# Mutating a minibinder against a PepSY domain protein

The target is a PepSY domain-containing protein from Paracoccus pantotrophus, and the binder is a 93-residue minibinder. All structures and outcomes here are computed predictions, untested by experiment.

Target sequence: GGRLLPRAEVRARLHDTQPGRVIEVDLDDEDGMMIYEAELATPDGRLIEVEIDAASGRILALDEEDGD

Starting design: SEEIKQIYLLLRNGQITVEKELKKNGDPKKAAKKWITFLKAIIDSPDESIRKKAKKLLKEVKKPKDDPNLDKSFYENYKDSYQELIDEAKKLQ

The predicted pose of the binder on its target:
Amino acid sequence: GGRLLPRAEVRARLHDTQPGRVIEVDLDDEDGMMIYEAELATPDGRLIEVEIDAASGRILALDEEDGD
Amino acid sequence: SEEIKQIYLLLRNGQITVEKELKKNGDPKKAAKKWITFLKAIIDSPDESIRKKAKKLLKEVKKPKDDPNLDKSFYENYKDSYQELIDEAKKLQ
């Protein structure tokens, strides 16, 4: 079987390592690569988008939305 | 309270982010996705009125997200309802 990290484990890791609260974690297939796409809300009202390799848990991309 | 202040900031930043996405890239699907995420961030609001209005608006904004003909008119259709949320949160903070 696959060796993807469970969504709940990814959510917990994000909660522990990134600022803010986790809004959503979705599993996606990008041309055969399984990734989690996560959205977090910071205390100052910004969104953070994080892409995570679903097998390894490595952060692949991190993008912050600027509301100003 | 700190929670209501965060809700207000999320709402205001959501409006700015969506307008910026539409102006910069003209991509209504990406703008709608971002707007949905901001709304999802506030549906657990401690204020009952904000929570109920946010859930109602989220339901409406989600309806057109899969429409292949989606254009920026979706924003015009719902921006006033979203502004009511902003105004309400601003008053409560």

The binder meets the target with two helices. Helix 1 runs past a turn, target Thr42 to Gly45, and reaches the acidic tail around target Gly67. Helix 2 lies across the target's strands, covering hydrophobic Ile23 and Leu47 and forming salt bridges with target Glu24 and Glu65. Each variant is made from the best design so far and compared with it. Mutations always refer to the binder.

## p.Gln6Arg and p.Phe38Met

Binder Gln6 hydrogen-bonds to the backbone of target Thr42 and rests on Pro43, while binder Phe38 packs against target Leu47. The variant is a far poorer predicted binder, with no reliable placement on the target. Arginine may be repelled by target Arg21, or methionine may cover the leucine less well than a ring does.

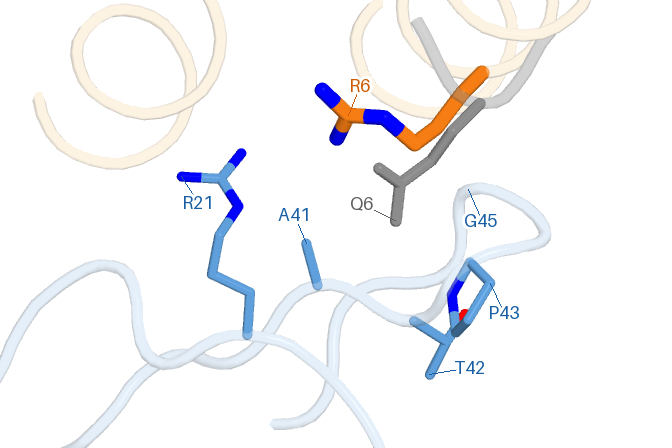
p.Gln6Arg beside target Arg21, Thr42 and Pro43, with the old side chain gray, the new one orange and the target blue. These views use one predicted model apiece and draw its polar contacts as dashes; the text counts only contacts that most of the models share.

## p.Gln6Met and p.Lys40Val

Gln6 changes along with binder Lys40, the salt-bridge partner of target Glu24. The pair is predicted to impair binding, and the docking becomes uncertain. Both new side chains are nonpolar, so the loss of either polar interaction could be responsible.

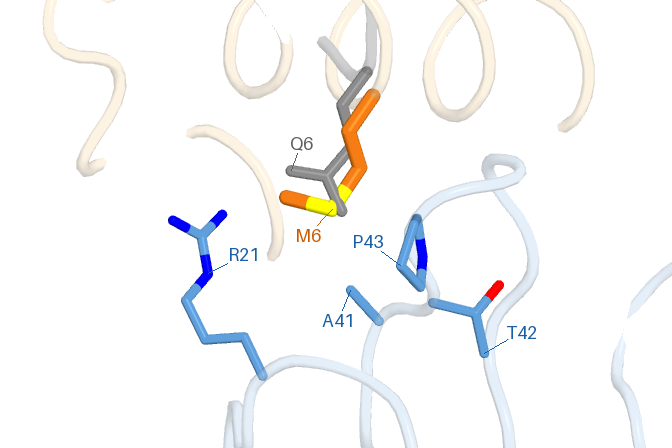
p.Gln6Met with target Arg21, Thr42 and Pro43.

## p.Thr17His and p.Lys34His

Binder Thr17 grazes the target's tail at Glu65 to Gly67, and binder Lys34 pairs with target Glu65. These mutations are predicted to destabilize the complex severely, leaving no clear binding mode. Histidine is mostly uncharged and may replace the salt bridge with nothing useful.

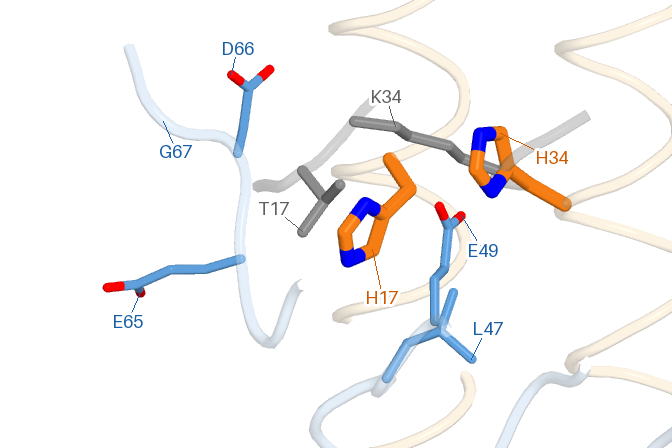
p.Thr17His and p.Lys34His near target Glu65, Asp66 and Gly67.

## p.Leu9Ile and p.Asn13Lys

Binder Leu9 leans on target Asp44. Binder Asn13 hydrogen-bonds to the backbone of target Gly45 and touches Gly67. Changing both is predicted to be very damaging, and the binder cannot be placed with confidence. The turn may need the asparagine's short amide, although branched isoleucine could also fit poorly.

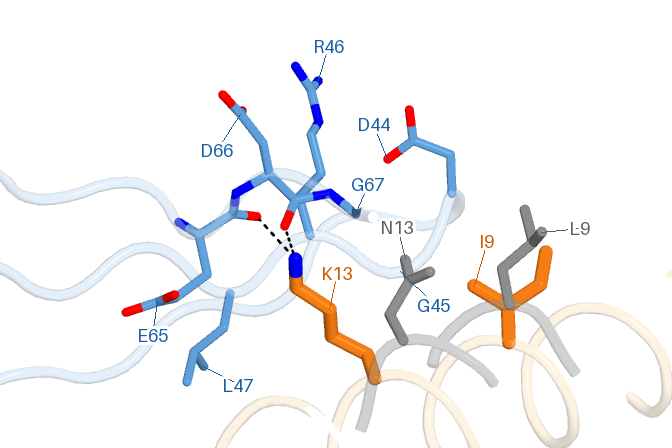
p.Leu9Ile and p.Asn13Lys with target Asp44, Gly45 and Gly67.

## p.Leu10Phe and p.Lys40Tyr

Binder Leu10 sits against target Ala41 and Gly45, and Lys40 pairs with target Glu24. Predicted binding is greatly impaired, with no dependable pose. A ring may be too bulky so near the target backbone, and tyrosine cannot make the salt bridge.

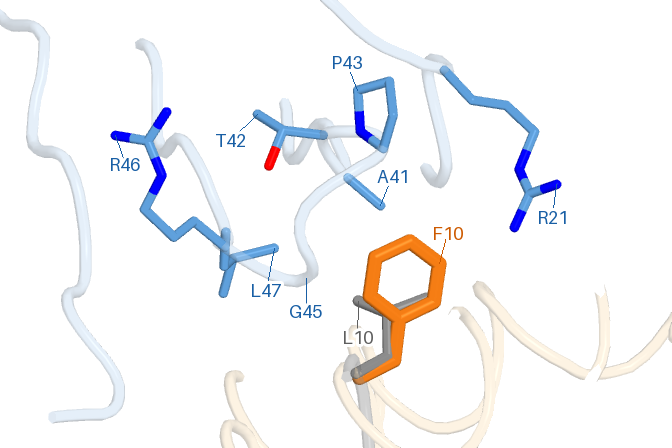
p.Leu10Phe beside target Ala41, Gly45 and Leu47.

## p.Gln6Asn and p.Ala41Arg

Gln6 contacts the target's turn. Binder Ala41 packs on target Ile23, and its backbone hydrogen-bonds to target Arg21. The result is a much poorer predicted binder whose position is unresolved. Asparagine keeps an amide, so the likelier cause is arginine, which brings bulk to a close contact and positive charge toward target Arg21.

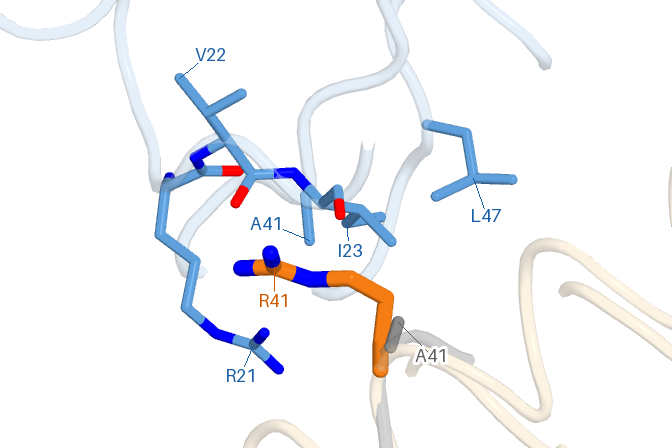
p.Ala41Arg, overlaid on the earlier design's pose, with target Arg21 and Ile23.

## p.Ile16Lys, p.Glu21Ile and p.Lys34Tyr

Binder Ile16 touches target Gly67, binder Glu21 has no lasting contact, and Lys34 pairs with target Glu65. The combination is predicted to destabilize the complex. It gives up the salt bridge, but without a trustworthy pose there is no telling whether that is the cause.

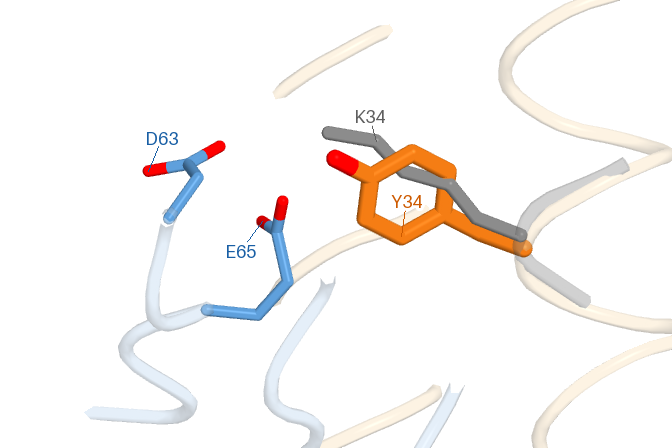
p.Lys34Tyr, overlaid on the earlier design's pose, with target Asp63 and Glu65.

## p.Ile7Leu and p.Phe38Asn

Binder Ile7 only brushes target Arg21, whereas Phe38 covers target Leu47. The mutations are predicted to be damaging, and the arrangement of the chains is unclear. Small, polar asparagine is probably a poor partner for the leucine.

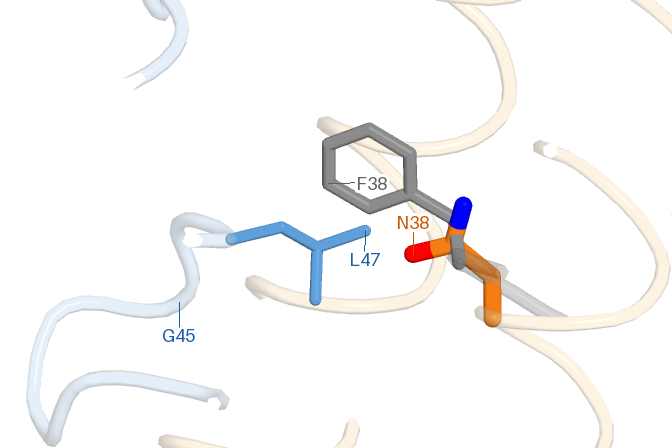
p.Phe38Asn with target Gly45 and Leu47.

## p.Leu10Met, p.Arg12Leu and p.Phe38Lys

Leu10 packs on target Ala41 and Gly45, and Phe38 on target Leu47, while binder Arg12 makes no persistent contact. This variant is predicted to impair binding heavily and has no convincing docking. Two hydrophobic contacts change at once, and burying lysine against leucine would be especially costly.

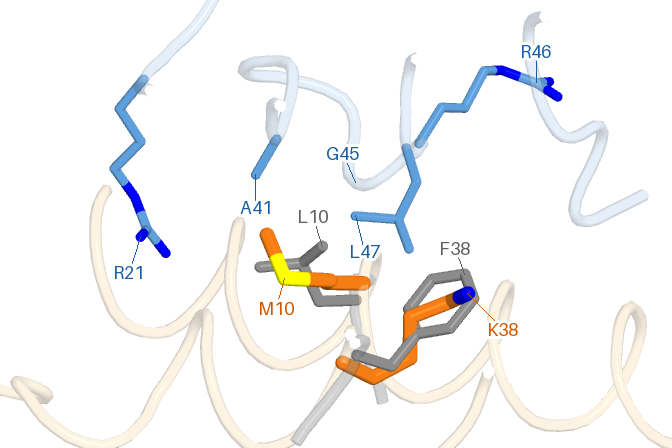
p.Leu10Met and p.Phe38Lys, overlaid on the earlier design's pose, with target Ala41, Gly45 and Leu47.

## p.Ile16Pro, p.Lys20Pro and p.Lys34Arg

Ile16 meets target Gly67, binder Lys20 has no stable partner, and Lys34 pairs with target Glu65. A far poorer predicted binder results, with its placement in doubt. Arginine keeps the charge, so suspicion falls on the prolines, which cannot donate the backbone hydrogen bonds that hold helix 1 together.

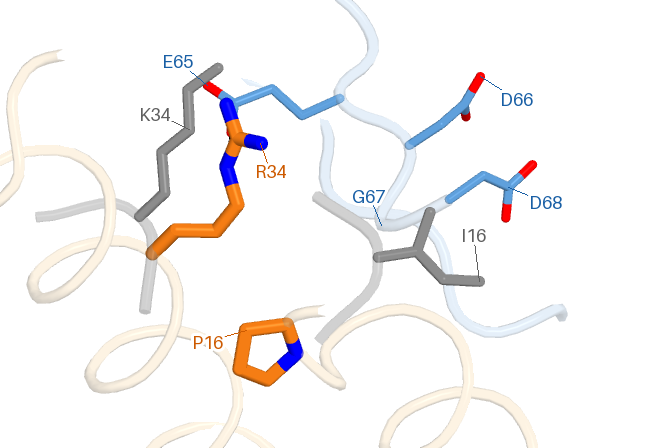
p.Ile16Pro and p.Lys34Arg near target Glu65 to Asp68.

## p.Leu10Lys, p.Ile16Thr and p.Phe38His

Leu10, Ile16 and Phe38 make nonpolar contacts with target Ala41 and Gly45, Gly67, and Leu47, respectively. Replacing them is predicted to be highly damaging, and no well-defined complex emerges. All the replacements are more polar, which probably makes these surfaces harder to bury.

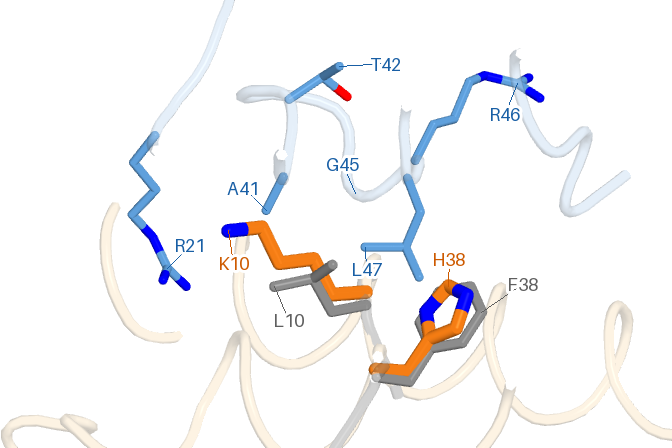
p.Leu10Lys and p.Phe38His, overlaid on the earlier design's pose, with target Ala41, Gly45 and Leu47.

## p.Asn13Met, p.Ile16Val and p.Phe38His

Asn13 bonds to the backbone of target Gly45, Ile16 touches target Gly67, and Phe38 rests on target Leu47. The complex is predicted to be strongly destabilized, its geometry uncertain. Methionine cannot reproduce the amide's hydrogen bond, and histidine is less hydrophobic than phenylalanine; either may matter.

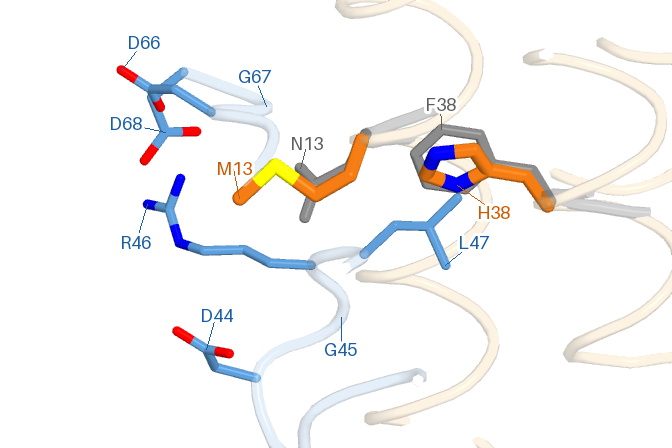
p.Asn13Met and p.Phe38His, overlaid on the earlier design's pose, with target Gly45, Leu47 and Gly67.

## p.Gln6Asn, p.Thr17Val and p.Lys23Tyr

In the starting design, still the best so far, Gln6 bonds to the backbone of target Thr42, Thr17 skims the tail, and binder Lys23 has no regular contact. The variant is a better predicted binder, and all three mutations are carried forward.

Binder Asn6 keeps the Thr42 bond and the packing on target Pro43, and adds hydrogen bonds to target Arg21 and the Pro43 backbone. Binder Val17 still only skims the tail, and Tyr23 finds no partner. Binder Glu21 now lies near the like-charged target Glu65. The shorter amide is the most plausible source of the gain, though it is not isolated. If so, its earlier poor showing would owe more to p.Ala41Arg.

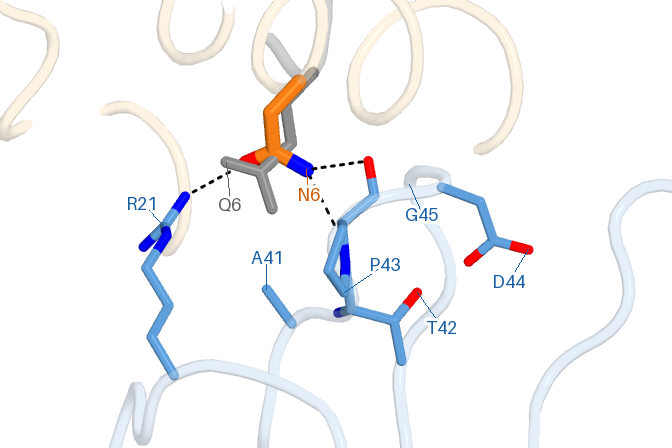
p.Gln6Asn with target Arg21, Thr42 and Pro43.

## p.Ile16Lys and p.Thr37Leu

Ile16 touches target Gly67, and binder Thr37 packs on target Glu39 and Leu47. Together the mutations are predicted to improve binding, giving a new best design so far.

Binder Lys16 retains the Gly67 contact, while Leu37 keeps threonine's partners and also reaches target Glu24. Val17 settles against target Asp66, though Asn13 loses a hydrogen bond to the backbone of target Asp44. Leucine may fill the space over the strands better and suits a helix, and lysine may complement the acidic tail.

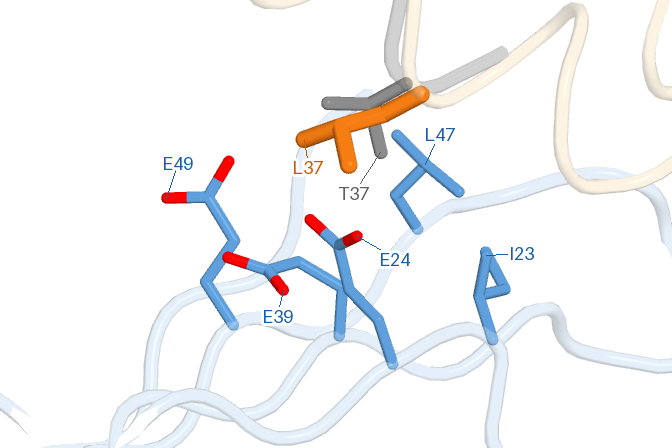
p.Thr37Leu with target Glu24, Glu39 and Leu47.

## p.Leu9Ala and p.Leu37Phe

Leu9 rests on target Asp44, and Leu37 spans target Glu24, Glu39 and Leu47. This pair is predicted to be damaging and is dropped.

Binder Ala9 hardly reaches the turn. Phe37 keeps target Glu39 and Leu47 but trades Glu24 for Glu49, while Lys40 now packs on target Glu24. The lost packing at position 9 is a likely cost, although the ring may contribute.

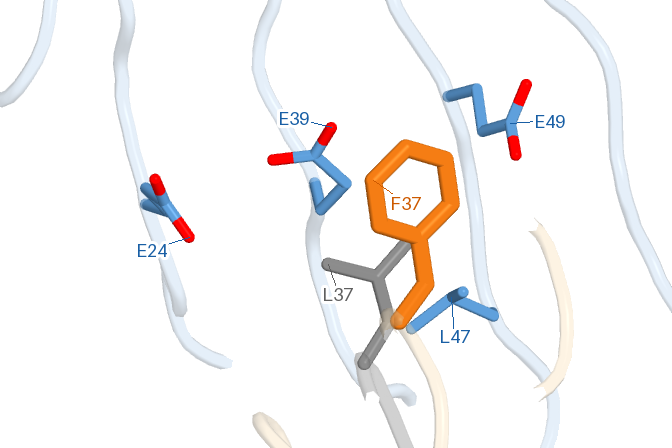
p.Leu37Phe with target Glu24, Glu39, Leu47 and Glu49.

## p.Glu21Ile and p.Lys34Tyr

Binder Glu21 sits near the negative charge of target Glu65, with which Lys34 packs and forms a salt bridge. The variant is predicted to stabilize the complex and becomes the best design so far.

Binder Ile21 removes the charge repulsion and only grazes Glu65. Tyr34 packs on target Leu47, Glu49 and Glu65 and hydrogen-bonds to Glu49. Lys16 leaves target Gly67, but Lys20 now packs there, also forming a salt bridge with target Asp66 and a hydrogen bond to its backbone. Tyrosine seems suited to a spot where hydrophobic and acidic residues meet.

These two mutations and p.Ile16Lys gave a poorer predicted binder on the starting design. Their effect appears to depend on the background, perhaps because Asn6 and Leu37 now steady the pose.

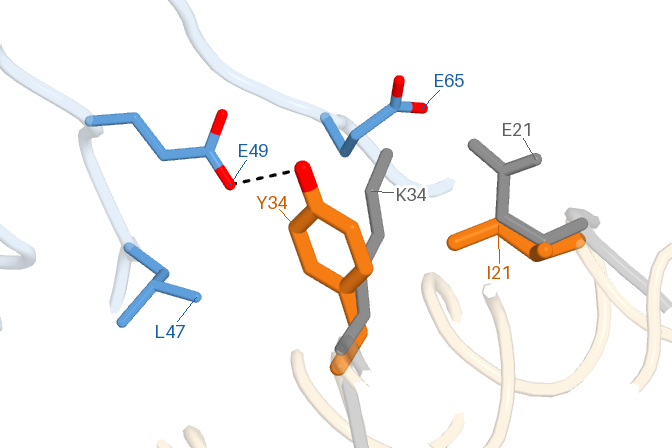
p.Glu21Ile and p.Lys34Tyr with target Leu47, Glu49 and Glu65.

## p.Lys20His and p.Lys40Met

Lys20 bonds to target Asp66 and packs on Gly67 and Asp68, while Lys40 pairs with target Glu24. Replacing both is predicted to impair binding severely, so neither mutation is kept.

The binder shifts on the target. Binder His20 has no sustained contact, Met40 packs on target Ile23, and Tyr34 loses its packing on target Glu49. The lysines probably hold opposite sides of the interface in register, though their separate contributions are unknown.

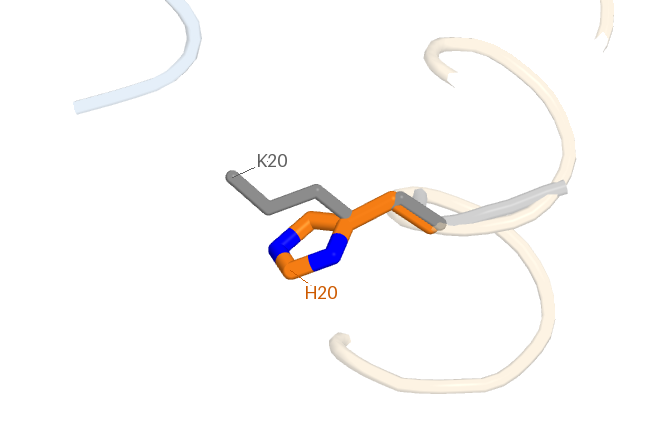
p.Lys20His, with the old binder overlaid on the new pose and no target residue near enough to draw.

## The best design overall

The best design carries p.Gln6Asn, p.Ile16Lys, p.Thr17Val, p.Glu21Ile, p.Lys23Tyr, p.Lys34Tyr and p.Thr37Leu. It is a far better predicted binder than the start, with a confidently modelled interface in which binder Lys30 supplies the salt bridge to target Glu65.

Final design: SEEIKNIYLLLRNGQKVVEKILYKNGDPKKAAKYWILFLKAIIDSPDESIRKKAKKLLKEVKKPKDDPNLDKSFYENYKDSYQELIDEAKKLQ

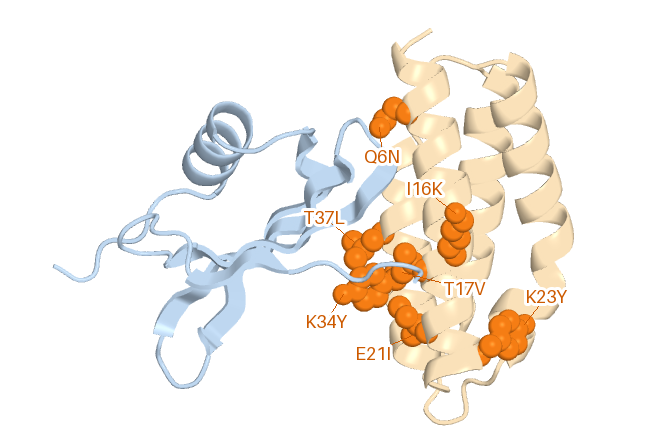
The whole final complex, with the target pale blue, the binder pale orange and the side chains that differ from the start as orange spheres.

## What this target wants from a binder

The predictions favor a hydrophobic center: binder Leu37 and Phe38 over target Leu47, Leu10 against target Ala41 and Gly45, and a small residue at binder position 41 against target Ile23. At the edge of this patch, binder Tyr34 combines packing with a hydrogen bond to target Glu49.

Along the target's turn, they favor short amides at binder positions 6 and 13 that bond to the backbone, with Leu9 packed on target Asp44. On the acidic rim, binder lysines 20, 30 and 40 pair with target Asp66, Glu65 and Glu24, and Val17 rests against the tail.

They disfavor polar replacements for Phe38, bulk at binder position 41, prolines in helix 1, loss of the lysines at 20 and 40, and probably negative charge near the tail. Every variant changes several residues, so these preferences are inferences, and mutations that fare poorly in one background may be advantageous in another.